# Designing a nanobody against a KTSC domain-containing protein

The surface covered by this nanobody belongs to a KTSC domain-containing protein from Pseudomonadota. It consists of strands that expose aromatic side chains and a lysine, bordered by loops and helical segments. The binding effects described here come from computed structures and predictions, and none has been measured.

Target sequence: MNTETKERPVIAMDKVESSQIAAIGHHPETNTLAIQFAARSGTGSIYHYSNFTAEDFAAFKGAESIGSHFGKVIKPNPEKYPFVKVWPALPEAV

Starting nanobody sequence: EVQLVESGGGLVQAGGSLRLSCAASGFTSEPLAMTWYRQAPGKEREWVAAIYSNGGTNYADSVKGRFTISRDNSKNTVYLQMNSLKPEDTAVYYCNVDVFDDDRFLVEYWGQGTQVTVSS

In silico complex, binder last:
Amino acid sequence: MNTETKERPVIAMDKVESSQIAAIGHHPETNTLAIQFAARSGTGSIYHYSNFTAEDFAAFKGAESIGSHFGKVIKPNPEKYPFVKVWPALPEAV
Amino acid sequence: EVQLVESGGGLVQAGGSLRLSCAASGFTSEPLAMTWYRQAPGKEREWVAAIYSNGGTNYADSVKGRFTISRDNSKNTVYLQMNSLKPEDTAVYYCNVDVFDDDRFLVEYWGQGTQVTVSS
């Protein structure tokens, strides 16, 4: 029996002005960044990035270009910021 | 145009193995995530395994230790090695890809599915 799984944090997200990113949020207790990517149609997927401190989030949220910051700072550093796809959500173990 | 083609499904006895392939073509950039889902008749679609552009992987608890996802970057192909198969693994398995289109939108693509049937 695998009992290590914890509840996924609920992360409130705020819309941002970016052609690539629709919304971002942060859960400081788990150092988790949430990004909802912009979609051509419909609702974009949501990914969670780990090891994303409150300082990292302040820099990201305060960047002149949210999309540029993602592409230059976050995306190229996948070992520092591991990520998982969380939406479309998978059903909980049923 | 983007195409995803699953293959490798079939009928196998419980305890056996199968290897699924998802051949992806038509992408102009590296996919952010390639994911296997499955759906049994009368049930909701279930996430199974994902591999990310950074090489990271995740597995559903129900398949951990039995299934392995891997990718051949030279062929834009993702594999799902399924060992120690059980009747409850019986489903249509779908390949899913998230990829940025022209460095703007994240676009989702689905394959047609491949049937896996595990007999007891």

Residues are numbered sequentially along each chain, without an antibody numbering scheme. In the starting model, the binder's CDR1 and CDR2 loops lie against target Tyr47 and the strand from Phe83 to Lys85. CDR3 also meets Lys85 and extends over target Phe37, Arg40 and Phe70. Each trial edits the current lead, the best design so far, which at first is the starting sequence.

## Trial 1: Y52F

The CDR2 edit Y52F is expected to hurt binding. In the current lead, binder Tyr52 rests against target Phe83, Val84 and Lys85 and forms a hydrogen bond to the Lys85 backbone. Phenylalanine keeps the ring but lacks the hydroxyl, and the variant cannot be placed on the target with confidence. The hydroxyl probably anchors the ring to the strand, which a nonpolar surface alone cannot do. Tyr52 stays.

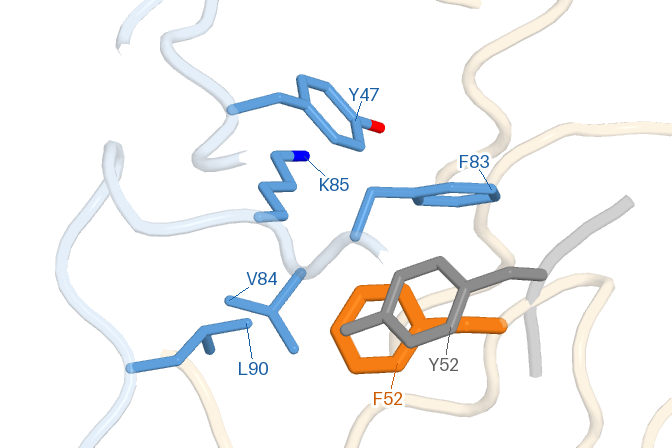
Y52F is shown beside target Tyr47, Phe83, Val84, Lys85 and Leu90, with the old side chain in gray, the new one in orange and target residues in blue. Only one of the repeated predictions is pictured each time, with dashes for its possible hydrogen bonds; the text counts only contacts that most of the models share.

## Trial 2: G56N/E108N

Predicted affinity rises with G56N/E108N, and this variant becomes the current lead. In CDR2, Gly56 had no consistent contact with the target, while Asn56 just grazes target Pro82. In CDR3, Glu108 gives up its salt bridge to target Lys85, which Asn108 only brushes. The binder also shifts on the target.

These contacts do not explain the gain, and neither edit can be credited alone. One possibility is that Glu108 is redundant, since binder Asp98 already pairs with the same lysine.

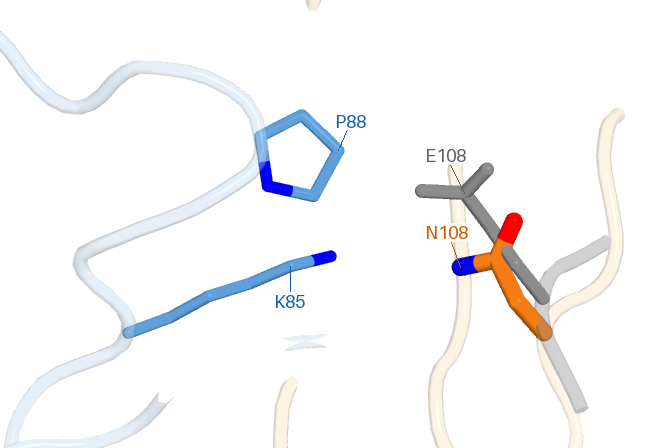
E108N is shown with target Lys85 and Pro88.

## Trial 3: R104G

R104G, in CDR3, is predicted to stabilize the complex and is carried forward. Arginine and glycine alike make only a glancing contact with target Gln20. The pose adjusts, however, and the neighboring binder Phe105 leaves target Ala38 and gains Ser19. Binder Lys64 also comes near target Lys6, an unfavorable pairing of like charges that does not cancel the gain.

Arg104 may be a liability because it brings a positive charge to a region bearing target Arg40 and Lys75. A residue can matter even when it has little direct contact.

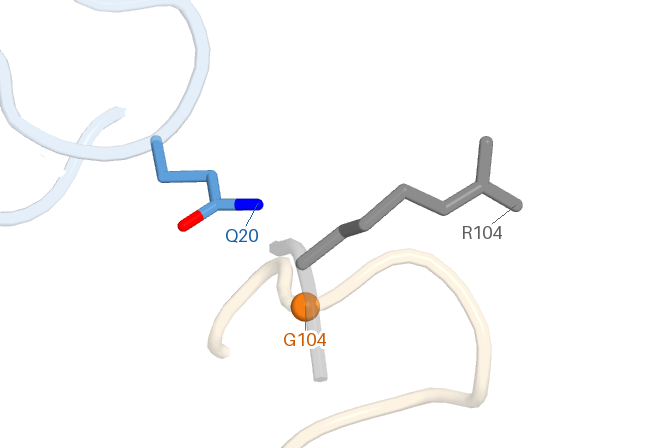
R104G is shown next to target Gln20.

## Trial 4: Y52F/G104R

With Y52F/G104R, predicted affinity falls sharply. The pair removes the hydroxyl from binder Tyr52, which hydrogen-bonds to the target's Lys85 backbone, and restores the arginine near target Gln20. No reliable binding pose emerges. Phe52 and Arg104 were each the poorer choice in the earlier single edits, so both plausibly contribute. The current lead keeps Tyr52 and Gly104.

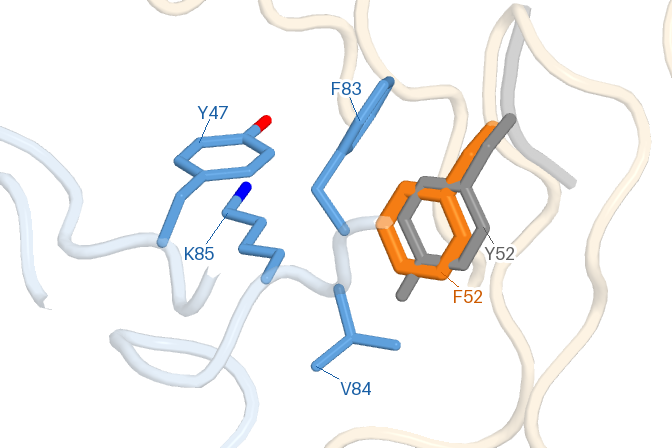
The Y52F edit is drawn with target Tyr47, Phe83, Val84 and Lys85.

## Trial 5: A33L/F105E

A33L/F105E is predicted to destabilize the complex severely and is dropped. In CDR1, the small Ala33 fits against target Tyr47, whereas the larger leucine lies against Lys85. In CDR3, Phe105 touched target Ser19 and Arg40; glutamate keeps only Arg40, with which it forms a salt bridge.

As the binder moves, its Asn54 reaches target Pro78, but its Tyr52 loses packing with Lys85 and its framework Tyr37 loses packing with Pro88. Crowding at position 33 may displace the binder, although loss of the ring at 105 could also be responsible. The new salt bridge does not make up the difference.

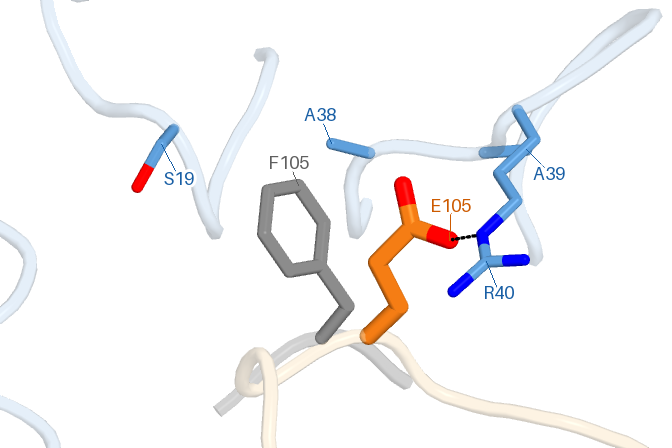
F105E appears with target Ser19, Ala38, Ala39 and Arg40.

## Trial 6: D103L/V107Y

The CDR3 pair D103L/V107Y is expected to help, and both edits enter the current lead. Leu103 preserves the hydrogen bond that Asp103 made to target Gln20, since that bond uses the binder's backbone. It loses the salt bridge to target Arg40. Tyr107, like the valine before it, only skims Arg40 in this model. Elsewhere, binder Asp101 loses its own salt bridge to Arg40, and binder Leu106 comes away from target Tyr47.

The contacts offer no clear reason for the gain, which cannot be assigned to either edit. They do suggest that salt bridges to Arg40 are dispensable, perhaps because exposed charges are already well satisfied by water.

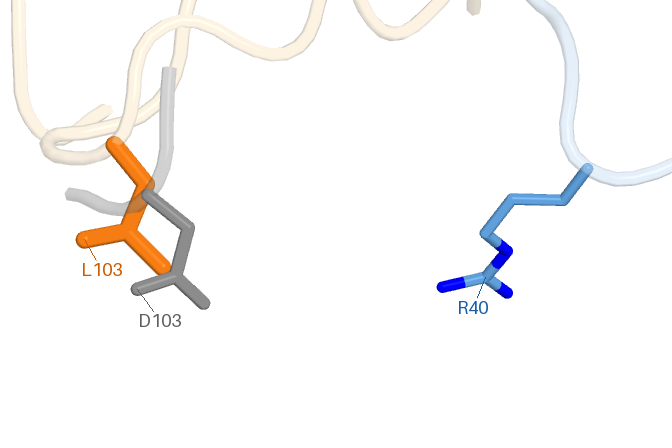
D103L is shown beside target Arg40.

## Trial 7: L32Y

Predicted affinity rises when L32Y is introduced in CDR1. Binder Leu32 sat against target Tyr47 and Phe83. Tyrosine keeps these contacts and adds a hydrogen bond to target Tyr49, with some movement of the pose. It seems well suited to this patch, offering a flat ring to aromatic neighbors and a hydroxyl to a polar partner. The variant becomes the current lead.

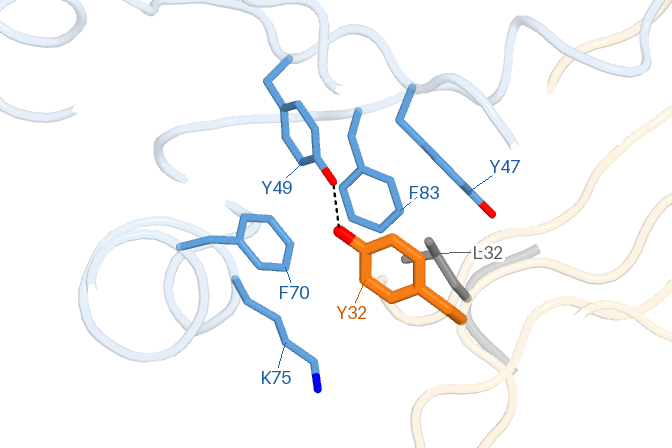
L32Y is shown among target Tyr47, Tyr49, Phe70, Lys75 and Phe83.

## Trial 8: F100E

F100E, in CDR3, is expected to hurt badly. Binder Phe100 nestles against target Phe37, Phe70 and Lys75. Glutamate forms a salt bridge with Lys75 but abandons both phenylalanines, and the binder adopts a different pose. The site probably needs nonpolar surface far more than a partner for its lysine: a carboxylate is costly to bury and cannot cover the rings as phenylalanine does. Phe100 is retained.

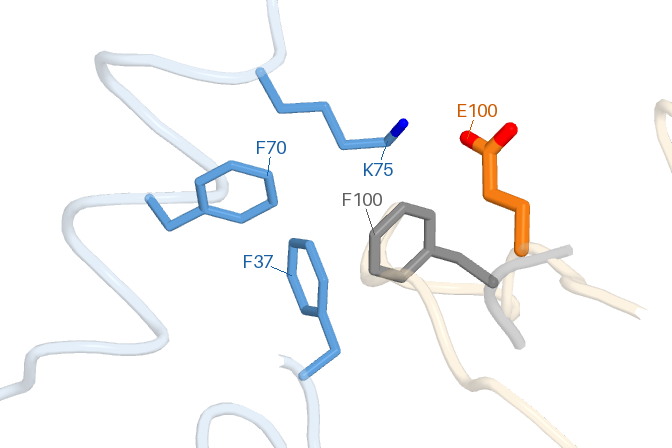
F100E is drawn with target Phe37, Phe70 and Lys75.

## Trial 9: N96Y

A large fall in predicted affinity follows N96Y, at the base of CDR3. Binder Asn96 hydrogen-bonds to target Lys85. Tyrosine instead presses against Lys85 and Pro88, while binder Thr35 picks up a hydrogen bond to the lysine. Neither the added packing nor the substitute bond compensates. A compact polar group likely fits around the lysine's charged tip better than a bulky ring, and the current lead keeps Asn96.

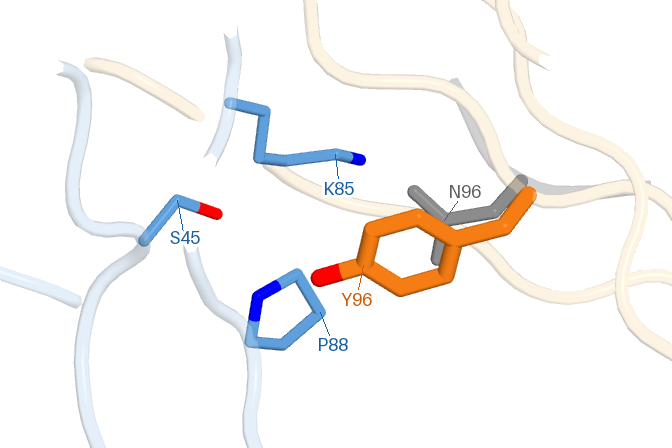
N96Y is shown with target Ser45, Lys85 and Pro88.

## Trial 10: Y32D/Y52K

Y32D/Y52K is predicted to destabilize the complex greatly and is set aside. Binder Tyr32 covered target Tyr47 and Phe83 and bonded to Tyr49, while binder Tyr52 lay along the strand from Phe83 to Lys85. With both rings replaced by charged groups, the model finds no dependable pose. Aspartate is probably too short and polar for the aromatic patch, and the new lysine may repel target Lys85, but their effects cannot be separated.

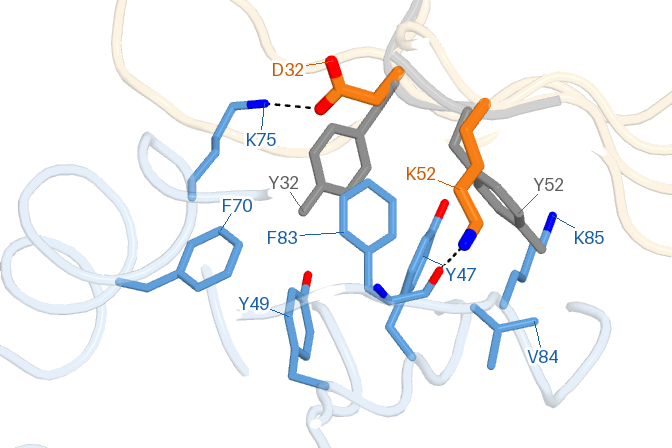
Y52K and Y32D are shown with target Tyr47, Tyr49, Phe70, Lys75, Phe83, Val84 and Lys85.

## Trial 11: D98M

Predicted affinity falls steeply with the CDR3 edit D98M. Binder Asp98 hydrogen-bonds to target Ser45 and Tyr47, packs against Tyr47 and forms a salt bridge with Lys85. Methionine cannot reproduce this polar network, and the variant's placement becomes uncertain. Unlike the acids at 103 and 108, Asp98 appears hard to spare, probably because it joins a charge pair to well-placed hydrogen bonds. It stays in the current lead.

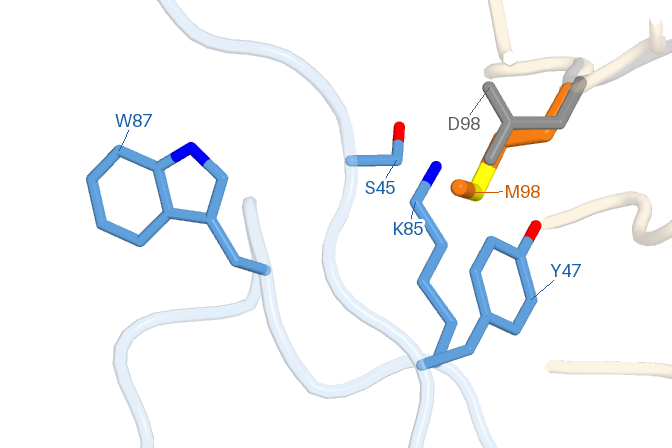
D98M is shown with target Ser45, Tyr47, Lys85 and Trp87, with the variant laid onto the earlier design's pose.

## Trial 12: Y32K/N108D

The combination Y32K/N108D is expected to hurt, and neither edit is kept. Like tyrosine, Lys32 lies against target Tyr47 and Phe83 and hydrogen-bonds to Tyr49. Asp108 exchanges the asparagine's faint contacts with target Ser45 and Lys85 for a backbone hydrogen bond to Arg40. Binder Trp47 gains target Pro91, while binder Asn54 loses Pro78.

The cause is not evident from the contacts. A flexible, charged lysine may fill the aromatic patch less well than a ring, or an acid at 108 may be unfavorable.

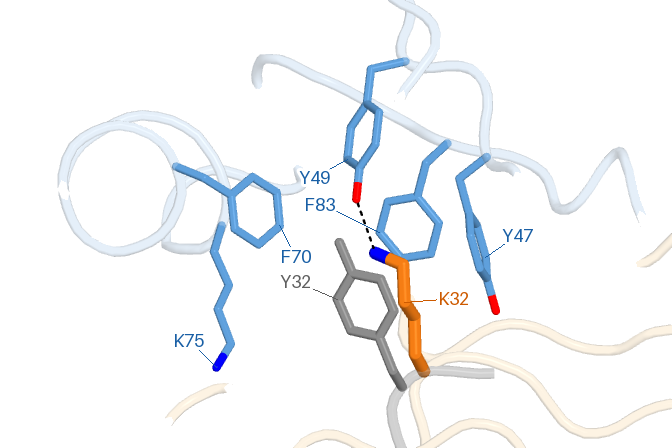
Y32K appears among target Tyr47, Tyr49, Phe70, Lys75 and Phe83.

## Trial 13: Y107G

Y107G is predicted to destabilize the complex. In the model of the current lead, binder Tyr107 now lies against target Arg40 and hydrogen-bonds to it, whereas glycine merely brushes Ala39. The pose shifts, binder Leu103 loses its backbone bond to Gln20, and binder Phe105 leaves Ser19 and Gln20.

Binder Asp101 regains its salt bridge to Arg40, and binder Trp47 and Asp98 add packing with Pro91 and Lys85, respectively, without making up the loss. The tyrosine may both engage Arg40 and hold CDR3 in position. It is retained.

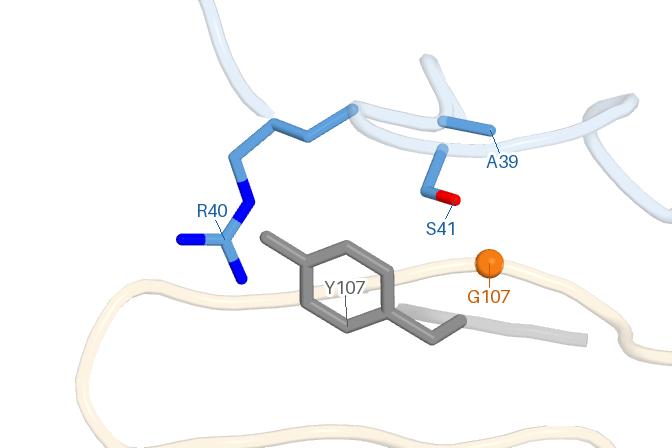
Y107G is shown with target Ala39, Arg40 and Ser41.

## Trial 14: N54L

N54L, in CDR2, leaves predicted affinity about the same. Binder Asn54 touches target Pro78, and leucine keeps that contact while reaching Glu79. The site may be exposed enough that extra nonpolar surface earns little. The current lead is unchanged.

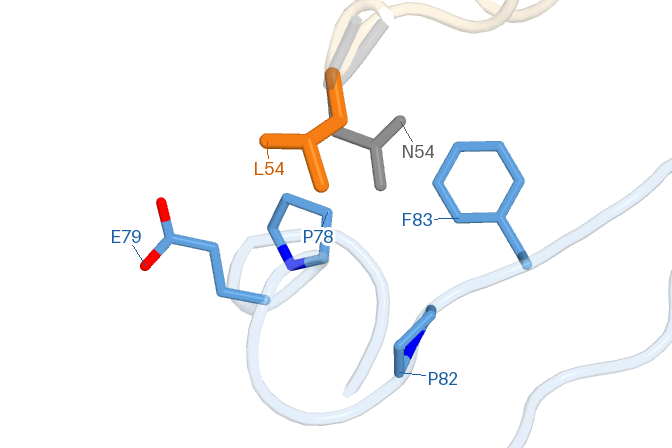
N54L is drawn beside target Pro78, Glu79, Pro82 and Phe83.

## Trial 15: N54W

N54W is expected to make little difference. Where binder Asn54 reaches only target Pro78, tryptophan also covers Pro82 and Phe83 and hydrogen-bonds to the Phe83 backbone. Why these additions bring no gain is unclear. With amide, aliphatic and aromatic side chains faring alike, position 54 appears tolerant, and the asparagine stays.

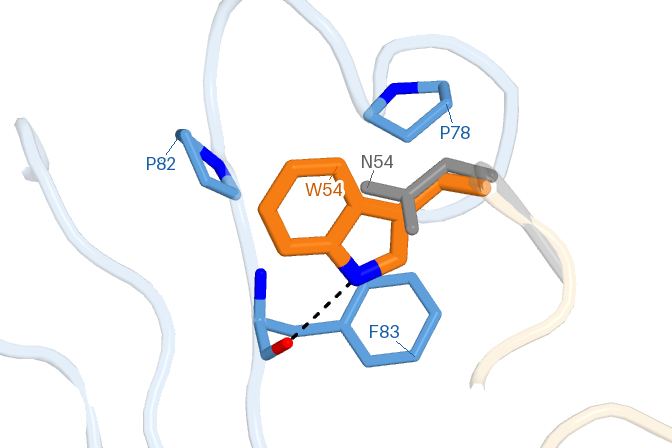
N54W is drawn beside target Pro78, Pro82 and Phe83.

## Trial 16: A33I/F105I

Predicted affinity falls with A33I/F105I, so the pair is discarded. Binder Ile33 meets target Lys85 in place of Tyr47, and binder Ile105 keeps target Gln20 but loses Ser19. Binder Tyr37, Trp47 and Tyr52 lose their packing with target Pro88, Ala89 and Lys85, respectively.

The pattern resembles trial 5 and fits the idea that a larger residue at 33 pushes the binder off its seat. Both trials also remove Phe105, however, so neither isolates the cause.

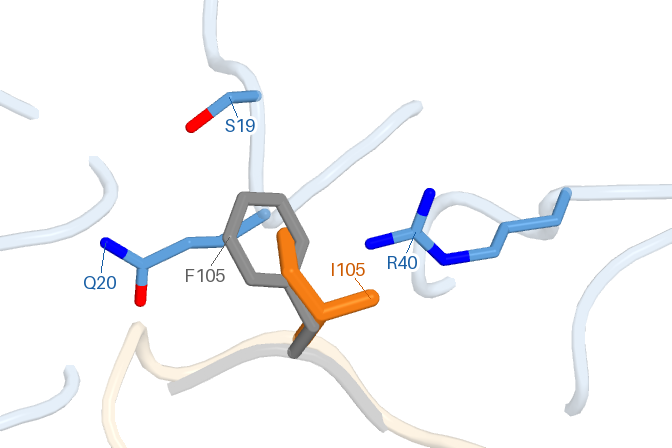
F105I is shown with target Ser19, Gln20 and Arg40.

## Trial 17: G104L

G104L is predicted neither to stabilize nor to destabilize the complex appreciably, and it is not adopted. Binder Gly104 grazes target Gln20, while leucine reaches target Lys75. Because leucine is tolerated, the gain in trial 3 probably owes more to removing arginine than to any special flexibility of glycine.

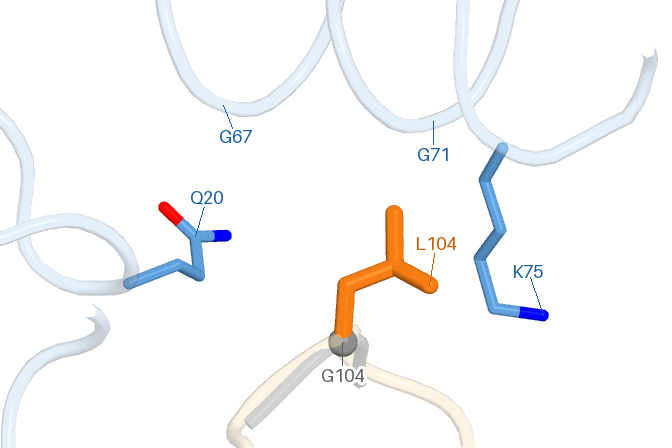
G104L is shown with target Gln20, Gly67, Gly71 and Lys75.

## The resulting design

The best design overall is the one reached in trial 7, carrying L32Y/G56N/D103L/R104G/V107Y/E108N. Its predicted affinity is far higher than that of the starting nanobody, and its interface is modelled with confidence.

Final nanobody sequence: EVQLVESGGGLVQAGGSLRLSCAASGFTSEPYAMTWYRQAPGKEREWVAAIYSNGNTNYADSVKGRFTISRDNSKNTVYLQMNSLKPEDTAVYYCNVDVFDDLGFLYNYWGQGTQVTVSS

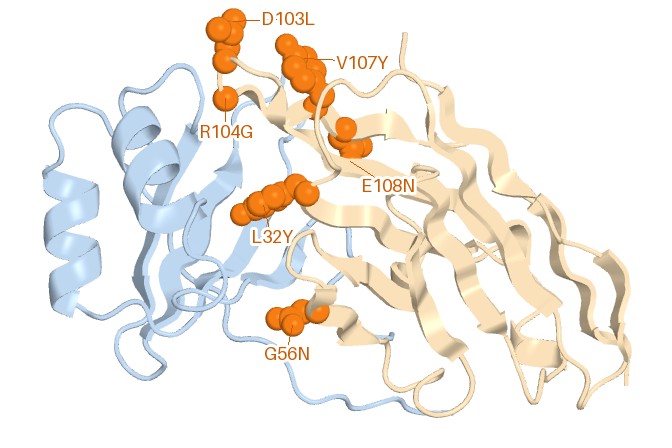
The whole final complex is shown with the target in pale blue, the binder in pale orange and the side chains that differ from the start as orange spheres.

## What this target wants from a binder

The predictions favor aromatic side chains over the target's aromatic surface. Binder Phe100 covers target Phe37 and Phe70, with Leu106 alongside on Phe37. Tyrosines at 32 and 52 combine packing with hydrogen bonds, to target Tyr49 and the Lys85 backbone respectively. Around the Lys85 side chain, the preference is for short polar residues: Asn96, and Asp98 with its further bonds to target Ser45 and Tyr47.

At the margins, the models favor Tyr107 against target Arg40. They also support keeping the small Ala33 and the aromatic Phe105, although these were only changed together. Framework Tyr37 and Trp47 complete the interface at the target's Pro88–Ala89 loop. Position 54 accepts varied side chains, and position 104 accepts glycine or leucine.

The predictions argue against arginine at 104, a bulky ring at 96, and removal of the Tyr52 hydroxyl, the Asp98 carboxylate or the Tyr107 side chain. They also discourage trading an aromatic residue for an acid to pair with target Arg40 or Lys75. On this surface, they favor close packing joined to well-placed hydrogen bonds over additional salt bridges.